Q: The target is the DNA-binding transcriptional regulator Cro from Burkholderiales.

Target sequence: MTIRKTEAIEMLGGSTREVAAALGVSYQAVDKWPDVLSDKVADRVLAAWTRRNVEGLPPPFAKSASQPQSGQEAVHG

Starting minibinder: SAKEQKEEYKKKFEELLKKLDNLIKSGKFSVSKKSYEENKKLIEKEMKEGLKELEKLIEEEEKEKKKKQ

Predicted structure:
Amino acid sequence: MTIRKTEAIEMLGGSTREVAAALGVSYQAVDKWPDVLSDKVADRVLAAWTRRNVEGLPPPFAKSASQPQSGQEAVHG
Amino acid sequence: SAKEQKEEYKKKFEELLKKLDNLIKSGKFSVSKKSYEENKKLIEKEMKEGLKELEKLIEEEEKEKKKKQ
């Protein structure tokens, strides 16, 4: 049984735009997905999930145990 | 410290590998065996590369300690 569209969306950020960005496709392409995804689409979702999670890991930093920009303001959105 | 960052980094990658396994074993995510293995290899490769960078930072911190002596 292959993953449902709603589950894939939750895995990749919770919106069709985030899924589209993760996969490098238009959100309209994601919007056209069936409720239960094909094996090929499921493979692409897993690959995007993997890349997203790997990229989300913090890079190592030397002497500063935390980001020096931890006080970053909300002005930049 | 860099040594603590290395251990935390390893833990986060190990947790990611467990997340991948849990996704597949939960029955919610059915992918080809090839796709599963390709993603697992990607995670492991990225972990090894990050660990190499952390080892360099550990060496740099140890050099800095010697300079301050």

A: Every structure and outcome here is a computer prediction, with nothing measured in a lab.

Q: The first round changes binder leucine 20 to tyrosine, glycine 27 to valine, lysine 28 to valine and valine 31 to methionine. On the target, Leu20 touches Leu46 and Trp49, Gly27 grazes Met1, Lys28 meets Ile3 and Glu7, and Val31 meets Ala42 and Leu46. Would this hurt the binder's grip?

A: Yes, predicted binding weakens greatly, and no reliable pose emerges. The larger side chains may crowd the interface.

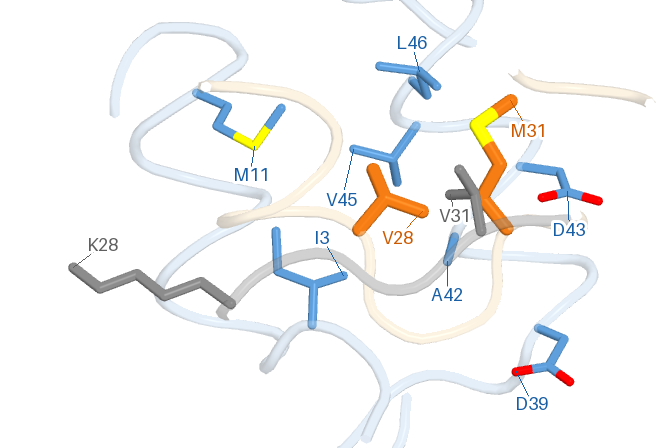
Lysine 28 to valine and valine 31 to methionine are overlaid on the earlier pose near target Ile3, Ala42 and Leu46, with old side chains gray, new ones orange and target residues blue. In every panel, a dashed line is a polar contact in that particular model; the text goes by what most predictions agree on, which may be fewer bonds.

Q: Next come lysine 19 to leucine, glutamate 46 to histidine, glutamate 53 to serine and leucine 57 to isoleucine. The originals respectively touch target Trp49, Val54, Pro60 (faintly), and Pro60 with Phe61. Does the modelled complex tighten or loosen?

A: Neither, so the starting design remains the current lead. Binder Ser53 rests on target Pro60 while Ile57 loses it, perhaps an even trade.

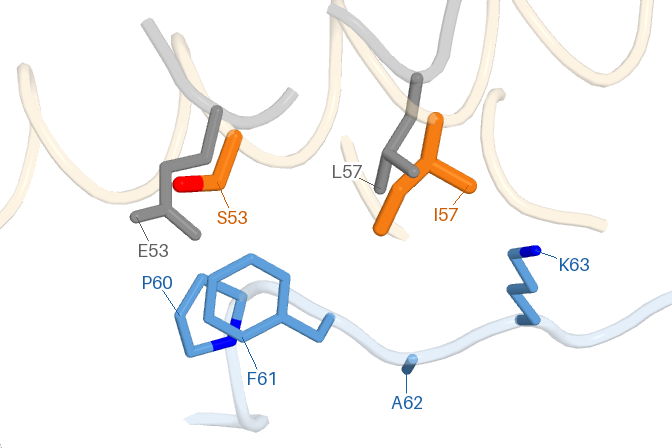
Leucine 57 to isoleucine and glutamate 53 to serine appear beside target Pro60 and Phe61.

Q: How would you characterise glutamine 5 to leucine, lysine 19 to isoleucine, phenylalanine 29 to leucine and serine 32 to lysine? Gln5 and Ser32 only brush the target, Lys19 meets its Trp49, and Phe29 its Ile3, Met11, Ala42, Val45 and Leu46.

A: The predicted bound state is destabilised. Without a dependable pose, contacts cannot say which mutation is responsible.

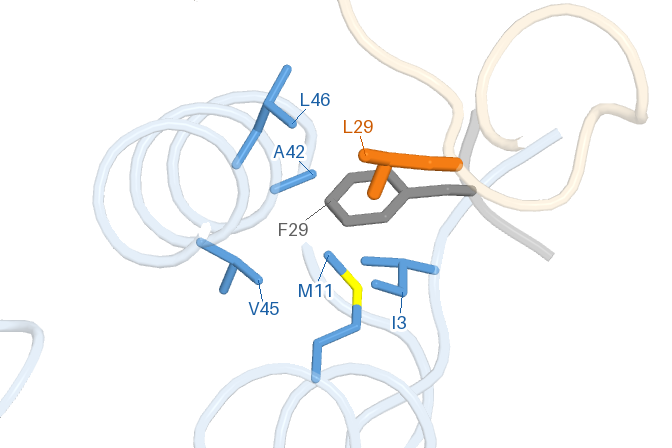
Phenylalanine 29 to leucine is shown among target Ile3, Met11 and Leu46.

Q: Give a verdict on phenylalanine 29 to isoleucine, in that same hydrophobic patch, with leucine 54 to tryptophan, where the leucine touches target Pro60.

A: Much tighter in the prediction, and this becomes the current lead. Ile29 keeps only target Ile3 and Leu46, Trp54 reaches Pro60 and Phe61, and binder Ser30 gains a backbone hydrogen bond to target Thr2. The loop may settle better while the broad indole covers more nonpolar surface, but neither mutation is tested alone.

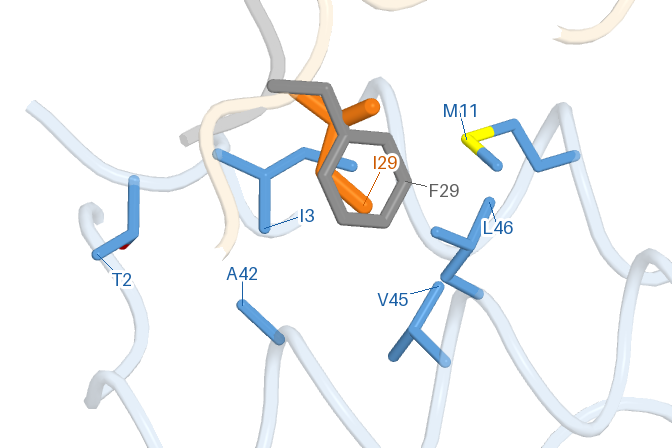
Phenylalanine 29 to isoleucine is shown near target Thr2, Ile3 and Leu46.

Q: Would reverting isoleucine 29 to phenylalanine and tryptophan 54 to leucine hurt, alongside valine 31 to alanine and glutamine 69 to lysine? Val31 touches target Ala42 and Leu46; Gln69 has no stable partner.

A: Yes, it should weaken binding. The reverted residues regain their old contacts, the bond to target Thr2 disappears, and Ala31 merely grazes target Asp43. Undoing the previous gain could suffice to explain this.

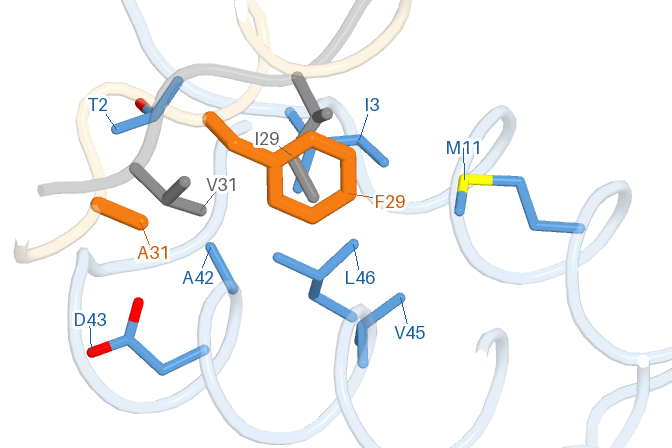
Isoleucine 29 to phenylalanine and valine 31 to alanine appear near target Ile3, Ala42 and Leu46.

Q: Binder Asn39 lies against target Leu46 and hydrogen-bonds to Thr50, while Trp54 covers target Pro60 and Phe61. Does asparagine 39 to leucine with tryptophan 54 to leucine tighten or loosen the modelled complex?

A: It loosens greatly, leaving no trustworthy pose. Leucine's side chain cannot hydrogen-bond, which may compound the loss of tryptophan.

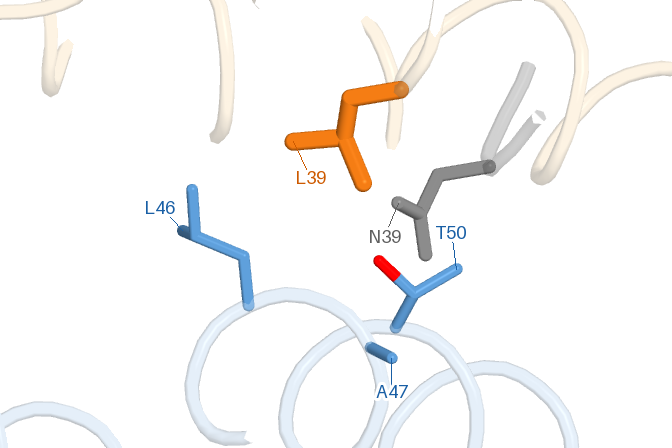
Asparagine 39 to leucine is shown beside target Leu46, Ala47 and Thr50.

Q: What is the impact of glutamate 64 to lysine, at a position without lasting target contact?

A: The computed bound state is essentially unaltered, and the mutation is not kept. Lysine finds no partner either, probably why reversing the charge matters little.

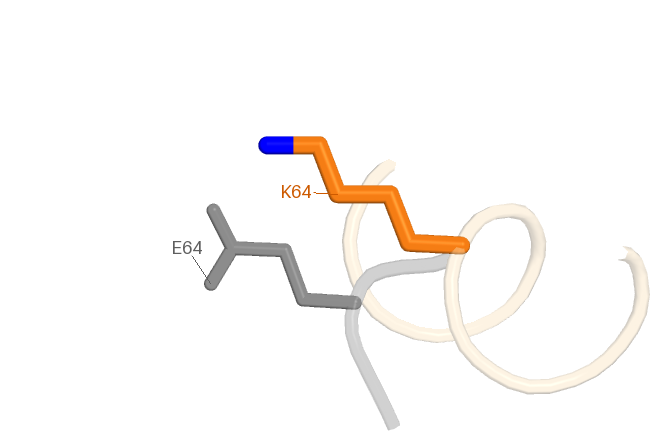
Glutamate 64 to lysine is shown with the old binder overlaid on the new pose and no target residue nearby.

Q: Your verdict on phenylalanine 13 to methionine, isoleucine 29 to threonine, leucine 42 to glutamate and glutamate 64 to threonine? On the target, Phe13 touches Val54 and Leu57, Ile29 touches Ile3 and Leu46, and Leu42 touches Thr50.

A: Far looser in the model, with no convincing pose. Making two hydrophobic contacts polar is a plausible cause.

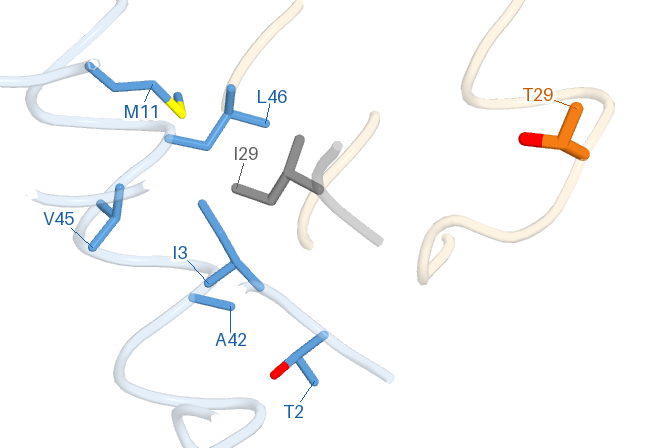
Isoleucine 29 to threonine is overlaid on the earlier pose near target Ile3 and Leu46.

Q: Would glutamine 5 to tryptophan, leucine 16 to tryptophan, glutamate 46 to valine and leucine 57 to phenylalanine hurt? Gln5 lacks a steady partner; Leu16 meets target Trp49, Asn53 and Val54, Glu46 meets Val54, and binder Leu57 meets Pro60 and Phe61.

A: Yes, expected binding falls sharply, and the binder cannot be reliably placed. Tryptophan may be too bulky for Leu16's site, though the other mutations could contribute.

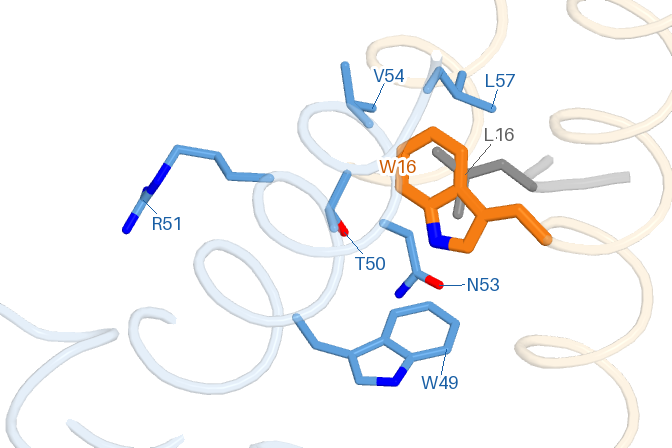
Leucine 16 to tryptophan is shown against target Trp49, Asn53 and Val54.

Q: Does leucine 42 to tyrosine alone, next to target Thr50, tighten or loosen things?

A: Neither; the modelled complex is about as stable, and the current lead stays. Tyr42 adds target Arg51 and Val54, so more contact need not mean a better design.

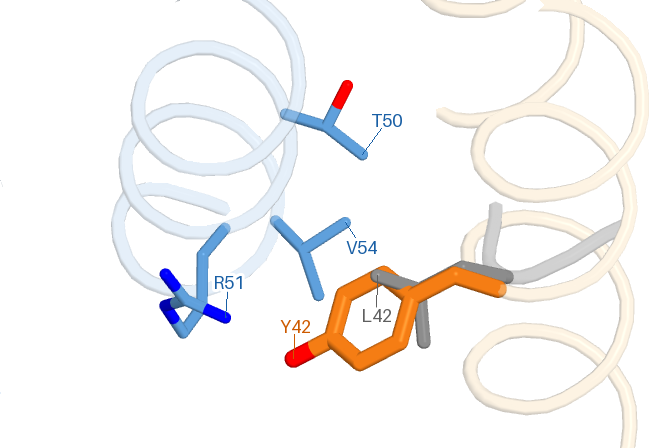
Leucine 42 to tyrosine appears beside target Thr50, Arg51 and Val54.

Q: How would you characterise leucine 42 to tyrosine combined with glutamate 8 to isoleucine, lysine 12 to alanine and lysine 28 to isoleucine? Glu8 has no regular partner, Lys12 touches target Leu57 and Pro58, and Lys28 skims target Thr2, Ile3 and Glu7.

A: The predicted bound state is stabilised, and all four join the current lead. Ile28 rests on target Glu7, Tyr42 repeats its wider contacts, Ala12 grazes target Leu57, and Ile8 stays free. Since tyrosine alone is neutral, the gain presumably needs at least one other mutation.

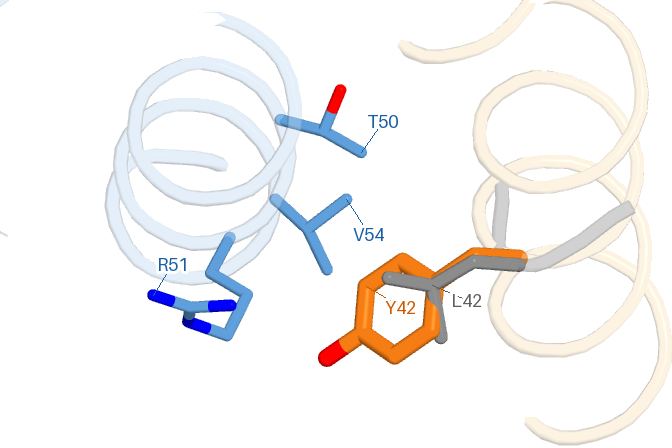
Leucine 42 to tyrosine is shown in this combination with target Thr50, Arg51 and Val54.

Q: Give a verdict on asparagine 39 to threonine, tyrosine 42 to phenylalanine, glutamate 46 to serine and leucine 57 to phenylalanine. The first three line the target helix from Leu46 to Val54; binder Leu57 touches target Phe61.

A: Much looser, by prediction. Thr39 lacks the hydrogen bond to target Thr50 and Phe57 loses steady contact, while Phe42 and Ser46 keep their partners. Either loss could matter.

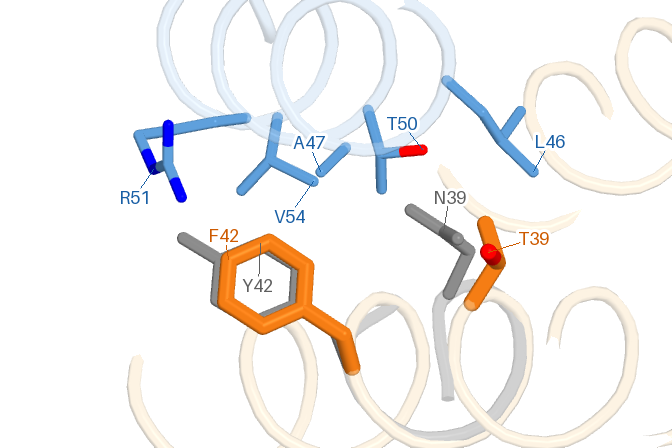
Tyrosine 42 to phenylalanine and asparagine 39 to threonine appear near target Leu46, Thr50 and Arg51.

Q: Would lysine 19 to tyrosine and valine 31 to glutamate hurt? Lys19 lies on target Trp49, and Val31 on target Ala42 and Leu46.

A: Yes, predicted binding weakens severely, with no credible pose. Burying a charge against that nonpolar patch is a likely cost.

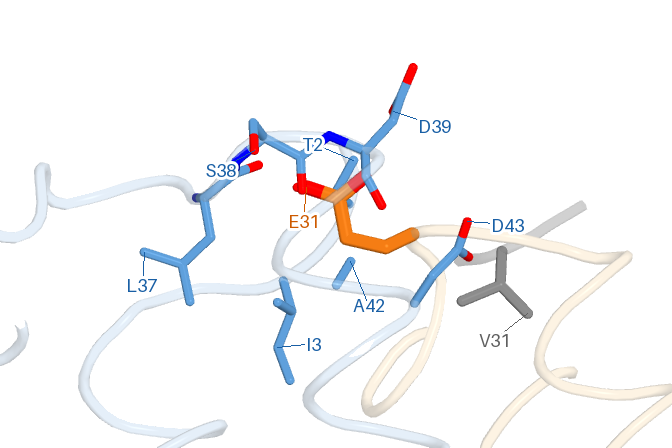
Valine 31 to glutamate is overlaid on the earlier pose near target Asp39, Ala42 and Asp43.

Q: Binder Lys3 makes no lasting target contact. Does lysine 3 to arginine tighten or loosen the modelled complex?

A: It tightens it, giving a new current lead. Arg3 has no steady partner either. Binder Ser30 now nestles against target Thr2, but the contacts do not really explain the gain.

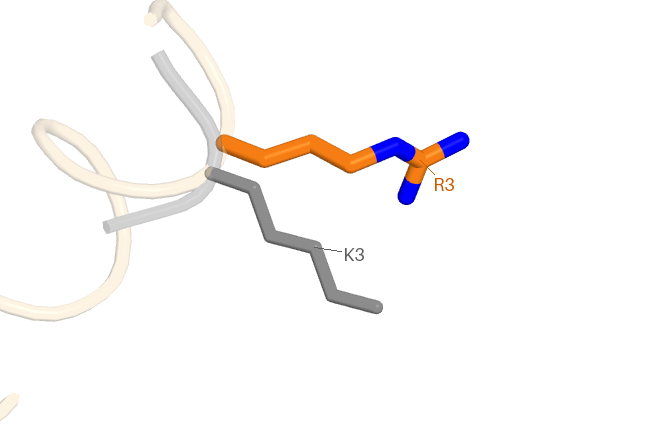
Lysine 3 to arginine is shown with no target residue close enough to draw.

Q: What is the impact of leucine 20 to phenylalanine, lysine 25 to asparagine, isoleucine 28 to valine and methionine 47 to lysine? Leu20 touches target Leu46 and Trp49, Ile28 touches target Glu7, and the others lack stable partners.

A: The computed bound state is destabilised. Phe20 keeps the same neighbours while Val28 only brushes the target, so lost loop contact or the bulkier ring may be responsible.

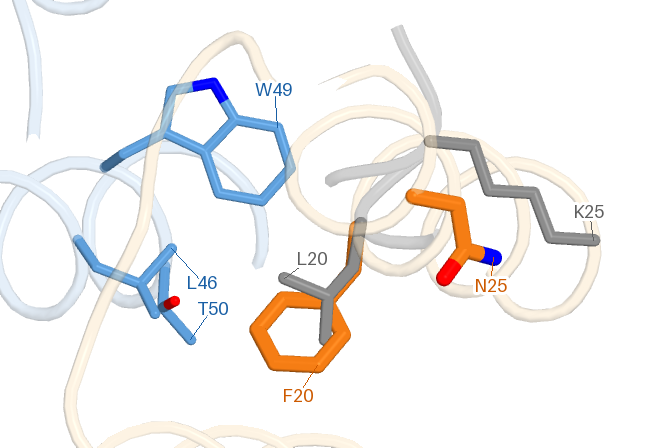
Leucine 20 to phenylalanine and lysine 25 to asparagine appear with target Leu46, Trp49 and Thr50.

Q: Your verdict on leucine 20 to phenylalanine with phenylalanine 13 to arginine, where Phe13 covers target Val54 and Leu57?

A: Far looser in the model. Phe20 retains its partners, but Arg13 hardly reaches target Leu57, suggesting that this greasy patch suits a charge poorly.

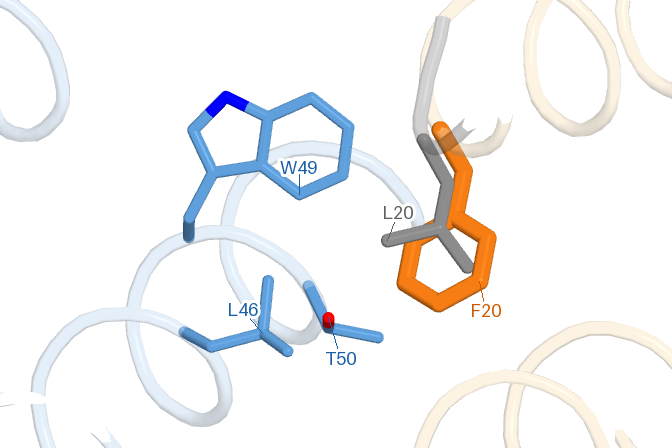
Leucine 20 to phenylalanine is shown beside target Leu46 and Trp49.

Q: Would leucine 20 to phenylalanine hurt when paired with glutamate 46 to lysine, where Glu46 touches target Val54?

A: Yes, it should weaken binding, although both positions keep their partners. Every variant with an aromatic at binder position 20 fares worse, hinting that leucine fits better, but none isolates that change.

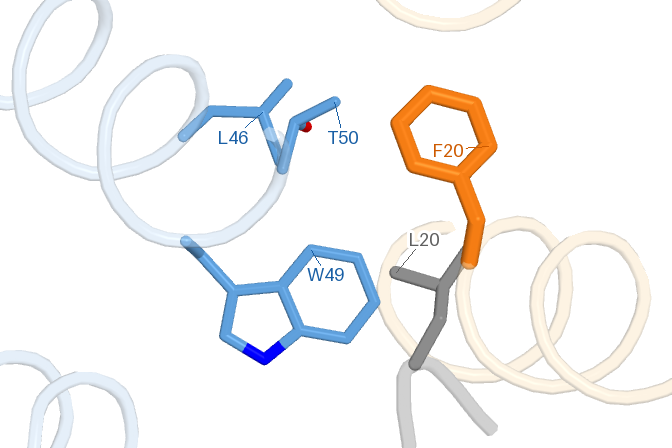
Leucine 20 to phenylalanine is shown near target Leu46, Trp49 and Thr50.

Q: Which design is best overall?

A: The current lead, predicted to bind far better than the start. It carries Arg3, Ile8, Ala12, Ile28, Ile29, Tyr42 and Trp54.

Final sequence: SAREQKEIYKKAFEELLKKLDNLIKSGIISVSKKSYEENKKYIEKEMKEGLKEWEKLIEEEEKEKKKKQ

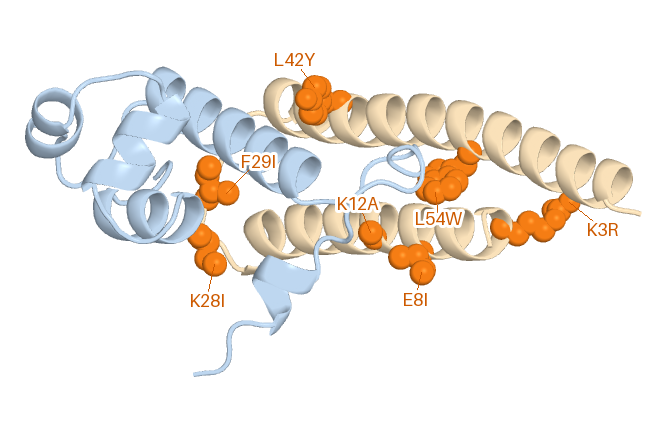
The whole complex shows the target in pale blue and the binder in pale orange, with side chains changed from the start as orange spheres.

Q: What does this target want from a binder?

A: The predictions favor hydrophobic cover for target Leu46, Trp49, Val54 and Leu57, supplied by binder Phe13, Leu16, Leu20 and Leu23. In the binder's loop, they favor branched nonpolar Ile29 and Val31 against target Ile3, Ala42 and Leu46, with Ser30's backbone bonding to target Thr2. On the second helix, Asn39 offers a hydrogen bond to target Thr50, while Trp54 and Leu57 cover target Pro60 and Phe61.

They disfavor polar or charged side chains at binder positions 13, 29 and 31, aromatics at 16, 20 and 57, and replacing Asn39. Each warning comes from combined mutations, so it remains an inference.